Mutating a nanobody against a lipocalin-like protein

The starting design was a 116-residue nanobody set against a lipocalin-like domain-containing protein from Imperialibacter, possibly one domain of it. All structures and binding outcomes here were computed rather than measured.

Target sequence: MRTALFTLAAAATLFFTGCKDDDGDASSPLVGTWTLVKTDISGCTNGGNGTSTFTCDDANCLTITMKADNSYQMKTLVNGGVTNDKGTYLLMGDNLEVCRSNGTVCSNGDFALNTVTKSFTLTEIDGATGCTKVTTYKKI

Starting nanobody: QVQLVESGGGLVQPRGSLRLSCAASGFWFAIAQISWYRQAPGKEREMVSTIWLDDGSTNYSDSVKGRFTISRDNAKNTVYLHMNSLKPEDTAVYYCNAQVFMSSPWGQGTQVTVSS

A model of the two together, with the target as the first chain:
């Protein structure tokens, strides 16, 4: 999969991916349920670099379900407590835009899919800290 | 959504101590790390200390190493910054920041003032 280096929001026009079909049809590679497995933080100006790993078990798990209608649902299970968040997403080339249902500001990251490992990464650059955040999700 | 609330700031004498708290609500499990930053008047915001919530490992800026300790209480979804041997140059607004899915939220900040 391709890696893009940008976090800019794109205009809401026509969207395409490396697979070129993101408009809710059955061939979209992002549609499915994914679990968080890793966060890598690098490039920070004065520290804060490092890696966190995550496991999904019966007590603690984060999943993101990306739906064909461009909605998503994030579900977090923590020690028996369940939290849900939802919103919309738009994949334009390698840019993934996410807008939470309770917010007016959207976030952007560079999306890269690996079909062999059934995983994707999302790369975000935080201008305030200089840090690059790469999160890895695996399909379940 | 993750929301962060700092508390515990105040006025303190030199060589004194203070404990800041950063209470998180929302997706605690999804938080990779929490960092304390500070911003003194007329200066850029700078990193102070970071804790990784999966294994508890920590990092400190050189200016605070040996004087400040970052810690966590997972049961309370809270990170602490224990500040000892405080100096006038530690005067700043202290902010906590978290790294989560498609978001890096900041708290509103808590003022720490060390008298000169």
């Amino acid at each position: 999969m391709r890696t893009a280096l940008f976090t800019l929001a794109a205009a809401a026009t026509l969207f395409f991916t490396g697979c070129k079909d993101d408009d809710g049809d059955a061939s979209s590679p992002l549609v499915g349920t994914w679990t968080l497995v890793k966060t890598d933080i690098s490039g920070c100006t004065n520290g804060g670099n490092g890696t966190s790993t995550f496991t999904c078990d019966d007590a603690n798990c984060l999943t993101i379900t990306m739906k064909a209608d461009n909605s998503y649902q994030m579900k977090t299970l923590v020690n028996g407590g369940v939290t849900n968040d939802k919103g919309t997403y738009l994949l334009m080339g390698d840019n993934l835009e996410v807008c939470r249902s309770n917010g007016t500001v959207c976030s952007n990251g560079d999306f890269a899919l690996n079909t062999v490992t059934k995983s994707f990464t999302l790369t975000e650059i935080d201008g305030a800290t200089g840090c690059t955040k790469v999160t890895t999700y695996k399909k379940i | 959504q993750v929301q962060l609330v700092e508390s515990g700031g105040g006025l303190v004498q030199p060589r004194g101590s203070l404990r800041l708290s950063c209470a998180a609500s929302g997706f605690w499990f999804a938080i990779a790390q929490i960092s304390w930053y500070r911003q003194a008047p007329g200066k850029e915001r700078e990193m102070v200390s970071t804790i990784w919530l999966d294994d508890g490992s920590t990092n400190y800026s050189d200016s605070v190493k040996g004087r400040f300790t970052i810690s966590r209480d997972n049961a309370k979804n809270t990170v602490y910054l224990h500040m000892n041997s405080l100096k006038p140059e530690d005067t700043a607004v202290y902010y906590c920041n978290a790294q989560v899915f498609m978001s890096s939220p900041w708290g509103q900040g808590t003022q720490v003032t060390v008298s000169s």

Numbering runs sequentially along each chain, not by an antibody scheme. In the binder's CDR3 loop, Phe101 and Met102 lay on a largely hydrophobic patch of target strands including Ile64, Met74, Val98 and Leu122, while the neighbouring backbone hydrogen-bonded to target Lys133. CDR1 rested near target Ile41 and Leu62, CDR2 near Ser52, and the framework against loops at Gly47 and Thr129. Each round mutated the baseline, meaning the best design so far.

Round 1. For the F101V and M102V variant, predicted binding probably deteriorated, and the baseline stayed. In CDR3, Phe101 had covered target Ile64, Met74, Val98 and Tyr137, and Met102 had reached Val98 and Leu122. Two short valines may have left this patch underfilled, but the variant could not be placed reliably.

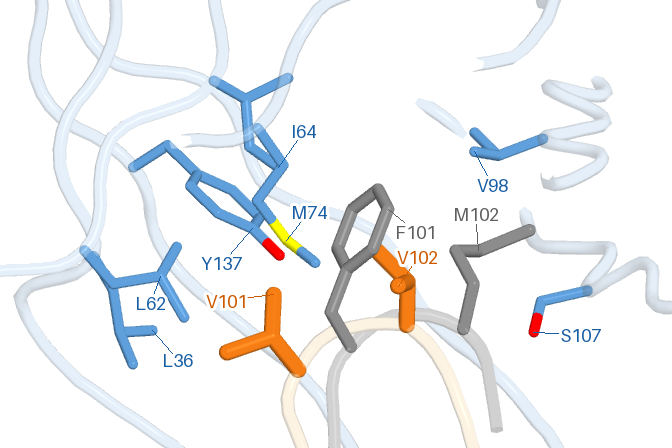
F101V and M102V near target Ile64, Met74 and Val98, with old side chains gray, new ones orange and target residues blue. Only one of the repeated predictions is pictured each time, with dashes for its possible hydrogen bonds; the text goes by what most predictions agree on, which may be fewer bonds.

Round 2. The predicted change in binding for W28T with D54N was an increase, and both were kept. CDR1 position 28 made no lasting contact with either side chain. In CDR2, neutral Asn54 retained the aspartate's hydrogen bond to the target Thr53 backbone and leaned on Phe54 instead of Ser52. An amide may suit that uncharged surface better, though neither mutation was tested alone.

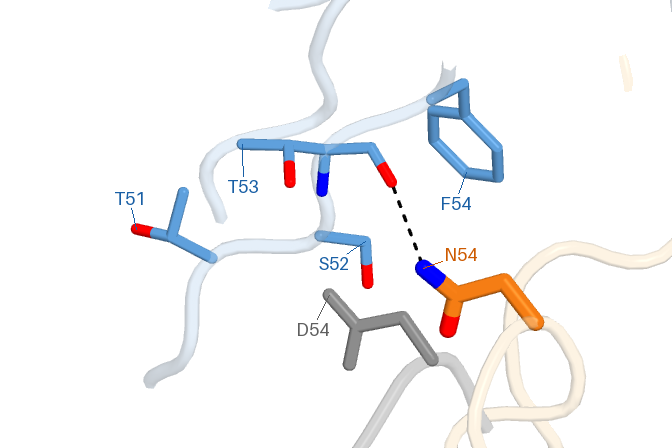
D54N beside target Ser52, Thr53 and Phe54.

Round 3. F101Y was expected to weaken the complex greatly, and was dropped. No dependable pose emerged. Phe101 had sat among target Ile64, Tyr72, Met74, Val98 and Tyr137, where an added hydroxyl plausibly lacked room or a hydrogen-bonding partner.

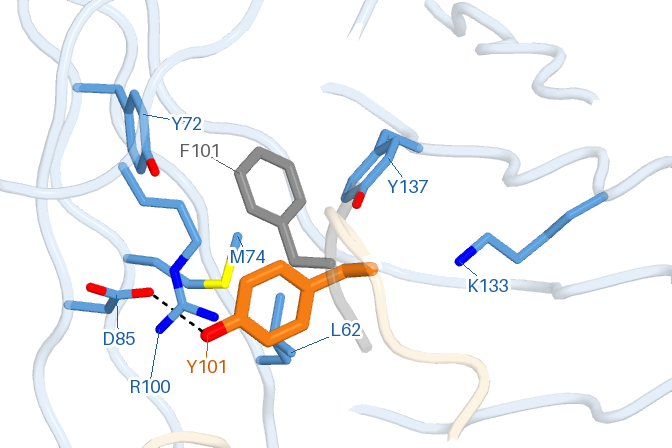
F101Y with target Tyr72, Met74 and Tyr137.

Round 4. The modelled interaction of the F101P variant gained greatly in strength, making it the baseline. Pro101 gave up the ring's packing but kept the backbone hydrogen bond to target Arg100. CDR1 resettled: Ala30 met target Val78 and Ile31 met Phe54 and Leu62, while Phe29 and Ala32 lost contacts. Proline restricts the backbone, so a better-shaped CDR3 may have outweighed the lost packing.

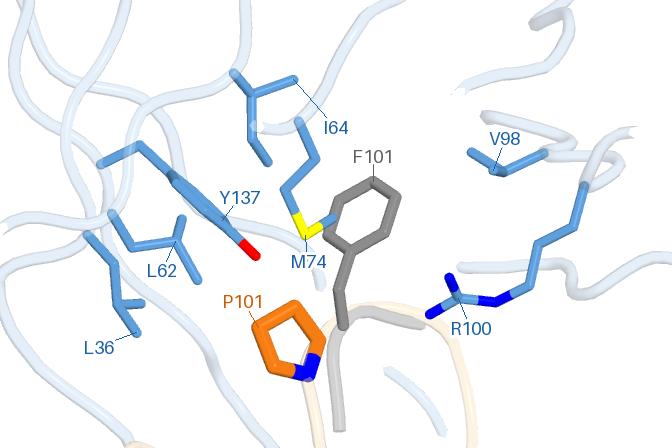
F101P with target Ile64, Met74, Val98 and Arg100.

Round 5. With S103G, the binder was predicted to bind about as tightly, so serine stayed. The CDR3 glycine kept the backbone hydrogen bond to target Lys133 and added one to Glu124. The serine side chain seemed dispensable.

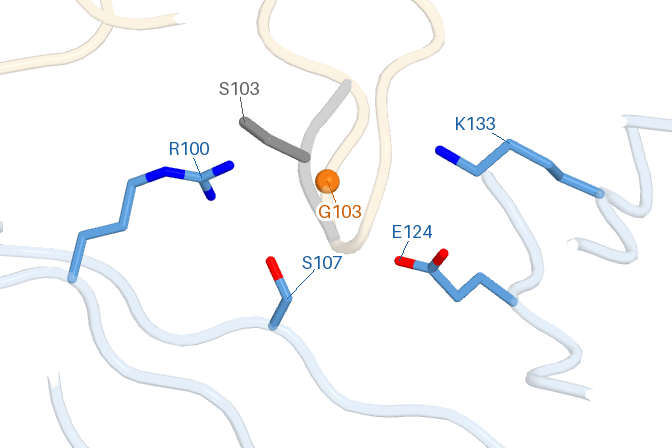
S103G near target Glu124 and Lys133.

Round 6. When T50H and P101Y were applied, predicted binding went down sharply, and both were discarded. Thr50 in CDR2 had only grazed target Gly48, and Pro101 had bonded to Arg100. The variant had no trustworthy pose. Tyrosine at 101 had already fared badly alone, but the histidine's share was unknown.

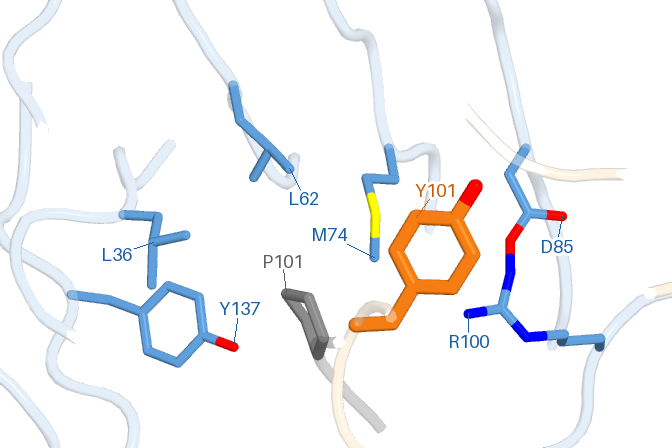
P101Y, laid onto the earlier design's pose, near target Met74, Arg100 and Tyr137.

Round 7. For the Q33R variant, computed binding probably improved, and it became the baseline. Like glutamine, this CDR1 arginine lay against target Ile41 and hydrogen-bonded to the Gly48 backbone, so its own contacts did not explain the gain. Elsewhere, Pro101 reached target Met74, Met102 reached Ile64, and Trp106 replaced Gln99 in bonding to target Asp126.

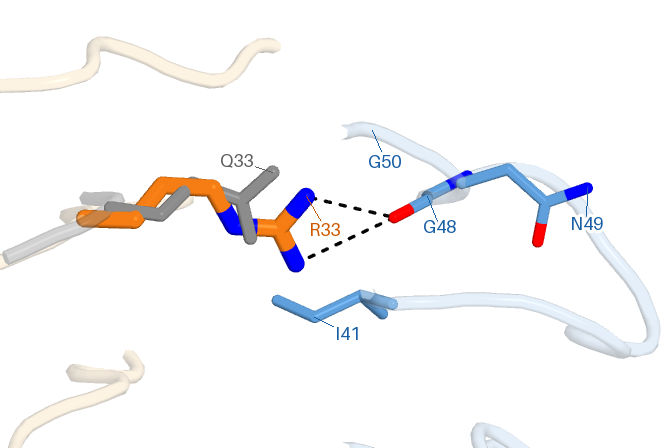
Q33R beside target Ile41 and Gly48.

Round 8. The predicted change for R33M with L53I was a large decrease, and neither was kept. Met33 still touched target Ile41, but its nonpolar side chain could not bond to Gly48. CDR2 position 53 had no persistent contact before or after. Framework Glu44 and Glu46 also let go of target Asn46, suggesting a looser hold on that loop.

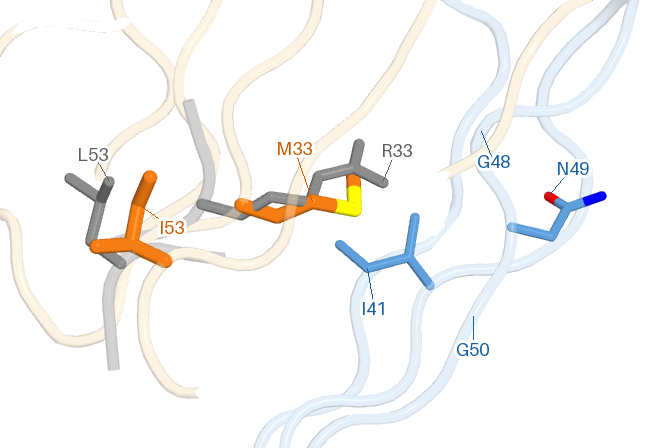
R33M and L53I, with target Ile41 and Gly48.

Round 9. M102Y with S104R was expected to weaken the complex severely, so the baseline stood. Met102 had nestled against target Ile64 and Val98, while Ser104 had just brushed Asp126 and Lys133. With no reliable pose, a buried hydroxyl and an arginine crowding target Lys133 were only possible causes.

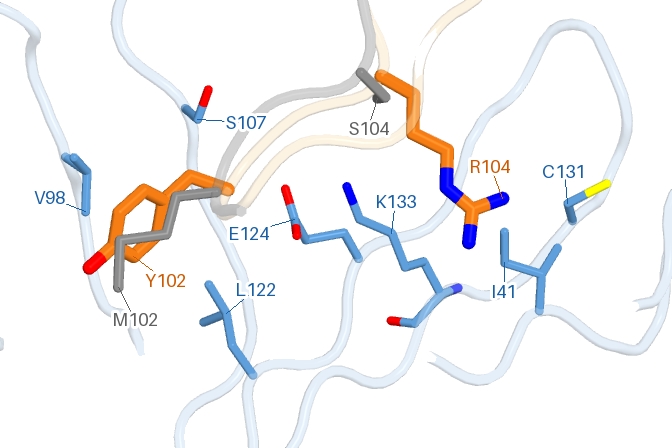
M102Y and S104R, laid onto the earlier design's pose, near target Val98, Leu122 and Lys133.

Round 10. The modelled interaction of the R33S and S103D variant lost much of its strength, and both were dropped. Short Ser33 hardly reached target Ile41 and lost the Gly48 bond, while binder Trp52 came away from target Thr39, Ile41 and Thr51. Asp103 kept its backbone bond to target Lys133 and formed a salt bridge with Arg100, which evidently did not rescue the pair.

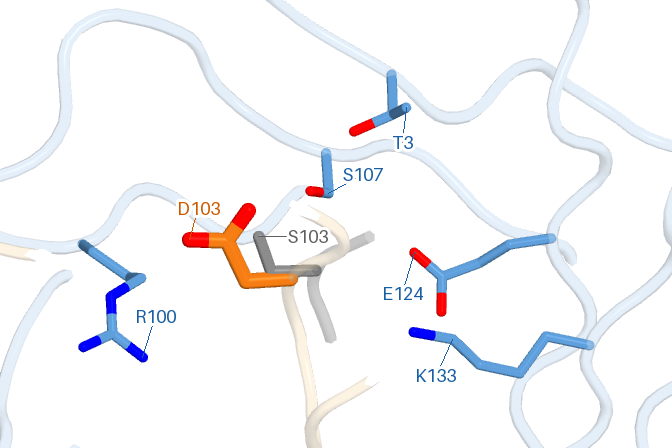
S103D with target Arg100, Glu124 and Lys133.

Round 11. With M102F and S103G, the binder appeared to bind more tightly in the prediction, and both were carried forward. Phe102 lost the backbone bond to target Ser107 but extended the packing from Ile64 and Val98 to Met74 and Leu122. Gly103 again bonded to target Glu124 and Lys133, and Ser104 gained a bond to Asp126. Since S103G alone had been neutral on an earlier baseline, the ring's fuller coverage of the hydrophobic patch was the likelier cause.

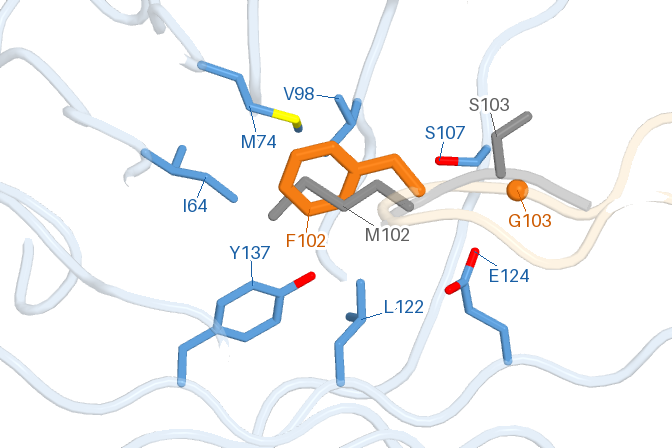
M102F and S103G with target Ile64, Met74, Val98, Leu122 and Glu124.

Round 12. When S104P was applied, predicted binding fell steeply, so serine remained. Proline lost the hydrogen bond to target Asp126 and only skimmed Arg100. The binder shifted, pulling CDR1 off target Val78 and Phe54. Constraining the backbone at this point in CDR3 may have distorted the loop.

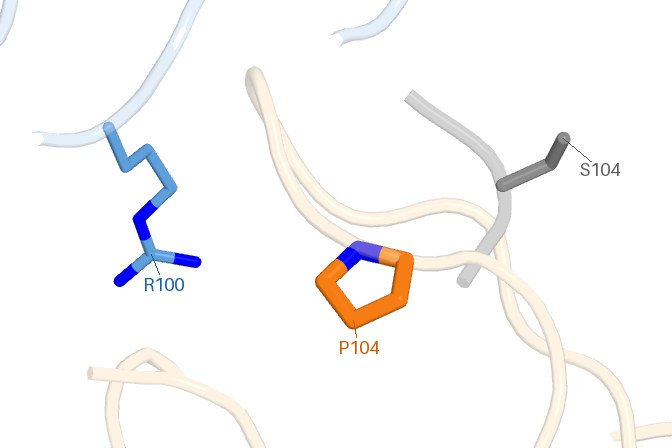
S104P near target Arg100, with the old binder laid onto the new pose.

Round 13. For the P101R and F102V variant, predicted binding probably deteriorated greatly, and the baseline held. Pro101 had touched target Met74, and Phe102 had spanned the hydrophobic patch. The pair presumably brought charge to a nonpolar surface while removing bulk, although no convincing pose was available to show this.

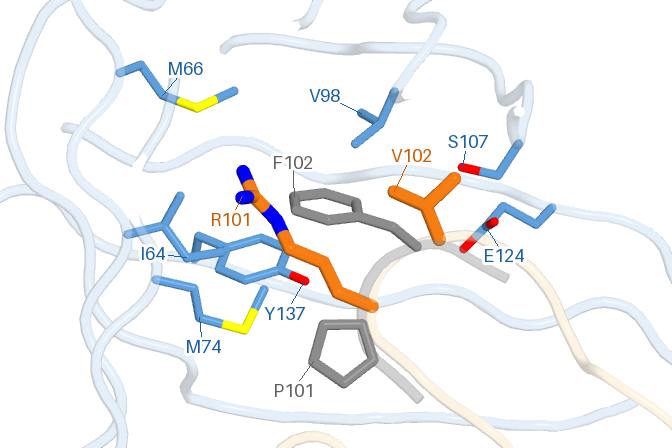
P101R and F102V, laid onto the earlier design's pose, near target Ile64, Met74 and Val98.

Round 14. The predicted change for R33M alone was a decrease, so arginine stayed. Methionine again kept the contact with target Ile41 and lost the Gly48 hydrogen bond. With no other mutation present, this suggested that position 33 needed a polar tip as well as length.

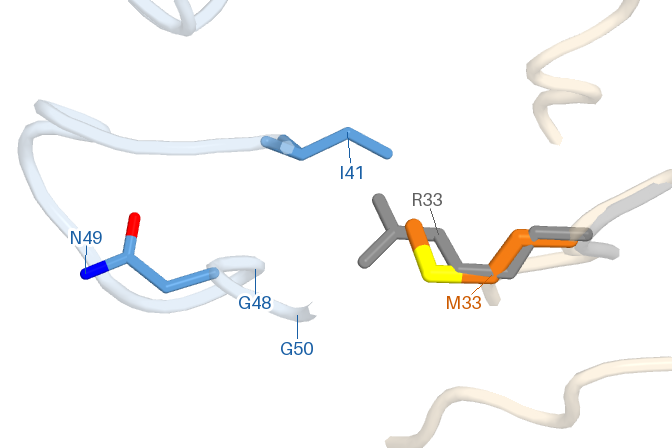
R33M beside target Ile41 and Gly48.

Round 15. D55S with Q99E was expected to leave the complex about as strong, and neither was adopted. CDR2 position 55 lost only a glancing contact with target Ser52. In CDR3, Glu99 kept its packing on target Ile41 and turned a hydrogen bond with Lys133 into a salt bridge. However, it sat near negatively charged target Asp126, which lost its bond to binder Ser104, so the effects may have cancelled.

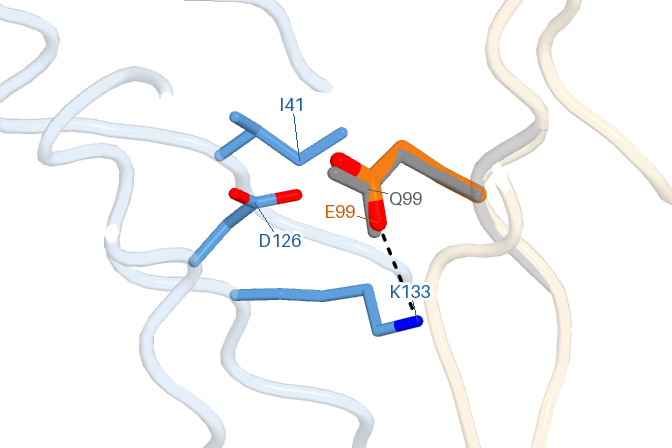
Q99E with target Ile41, Asp126 and Lys133.

Round 16. The modelled interaction of the S104H variant roughly kept the strength of the baseline, which stayed. Histidine preserved the serine's hydrogen bond to target Asp126 and added packing there, with no evident benefit.

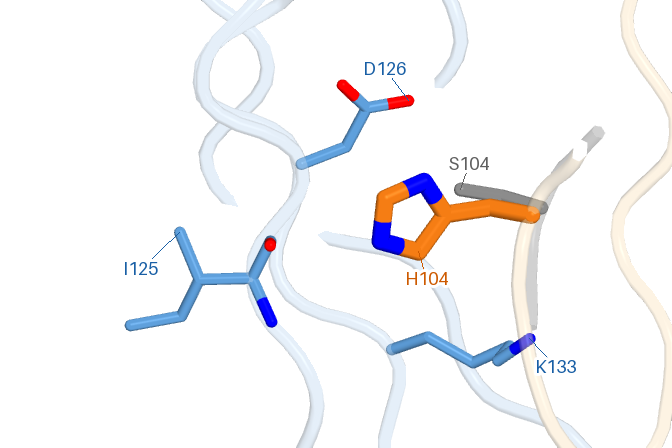
S104H near target Asp126 and Lys133.

Round 17. With N54D and V100P, the binder was predicted to bind far less tightly, and both were discarded. Asp54 lost the asparagine's contacts with target Ser52, Thr53 and Phe54. Pro100, which has no backbone NH to donate, lost the valine's bond to target Lys133. The pose moved and CDR1 shed contacts, but the blame could not be divided.

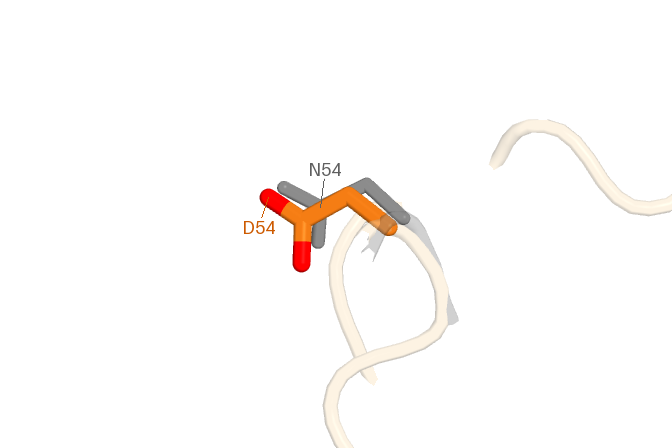
N54D, with the old binder laid onto the new pose and no target residue close enough to draw.

The best design came from round 11 and carried W28T, Q33R, D54N, F101P, M102F and S103G. It was predicted to bind far better than the start, with a confidently modelled interface.

Final nanobody: QVQLVESGGGLVQPRGSLRLSCAASGFTFAIARISWYRQAPGKEREMVSTIWLNDGSTNYSDSVKGRFTISRDNAKNTVYLHMNSLKPEDTAVYYCNAQVPFGSPWGQGTQVTVSS

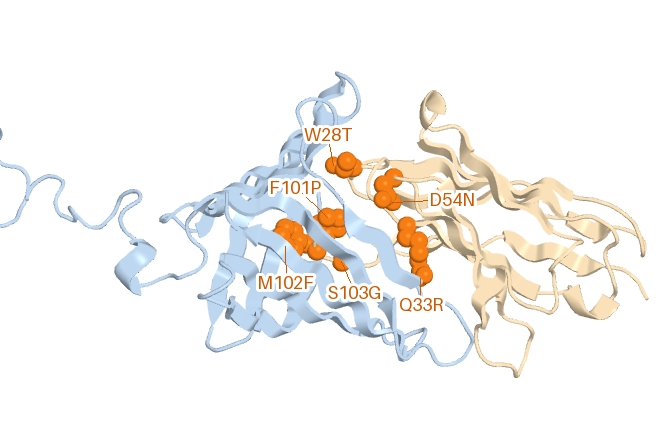
The final complex, with the target pale blue, the binder pale orange and side chains that differ from the start as orange spheres.

Against this target, the predictions favored proline at binder position 101, followed by a phenylalanine covering target Ile64, Met74, Val98 and Leu122. They favored a long, polar-tipped residue at 33, best arginine, spanning target Ile41 and Gly48. The best design also had asparagine at 54 along target Ser52 to Phe54, CDR3 backbone bonds from 100 and 103 to target Lys133, and serine at 104 bonding to target Asp126, where histidine served about equally. The predictions argued against tyrosine at 101, methionine at 33 and proline at 104. Valine or tyrosine at 102, arginine at 101, serine at 33 and proline at 100 also looked unfavorable, but only in paired mutations. Variants with new salt bridges brought no predicted gain.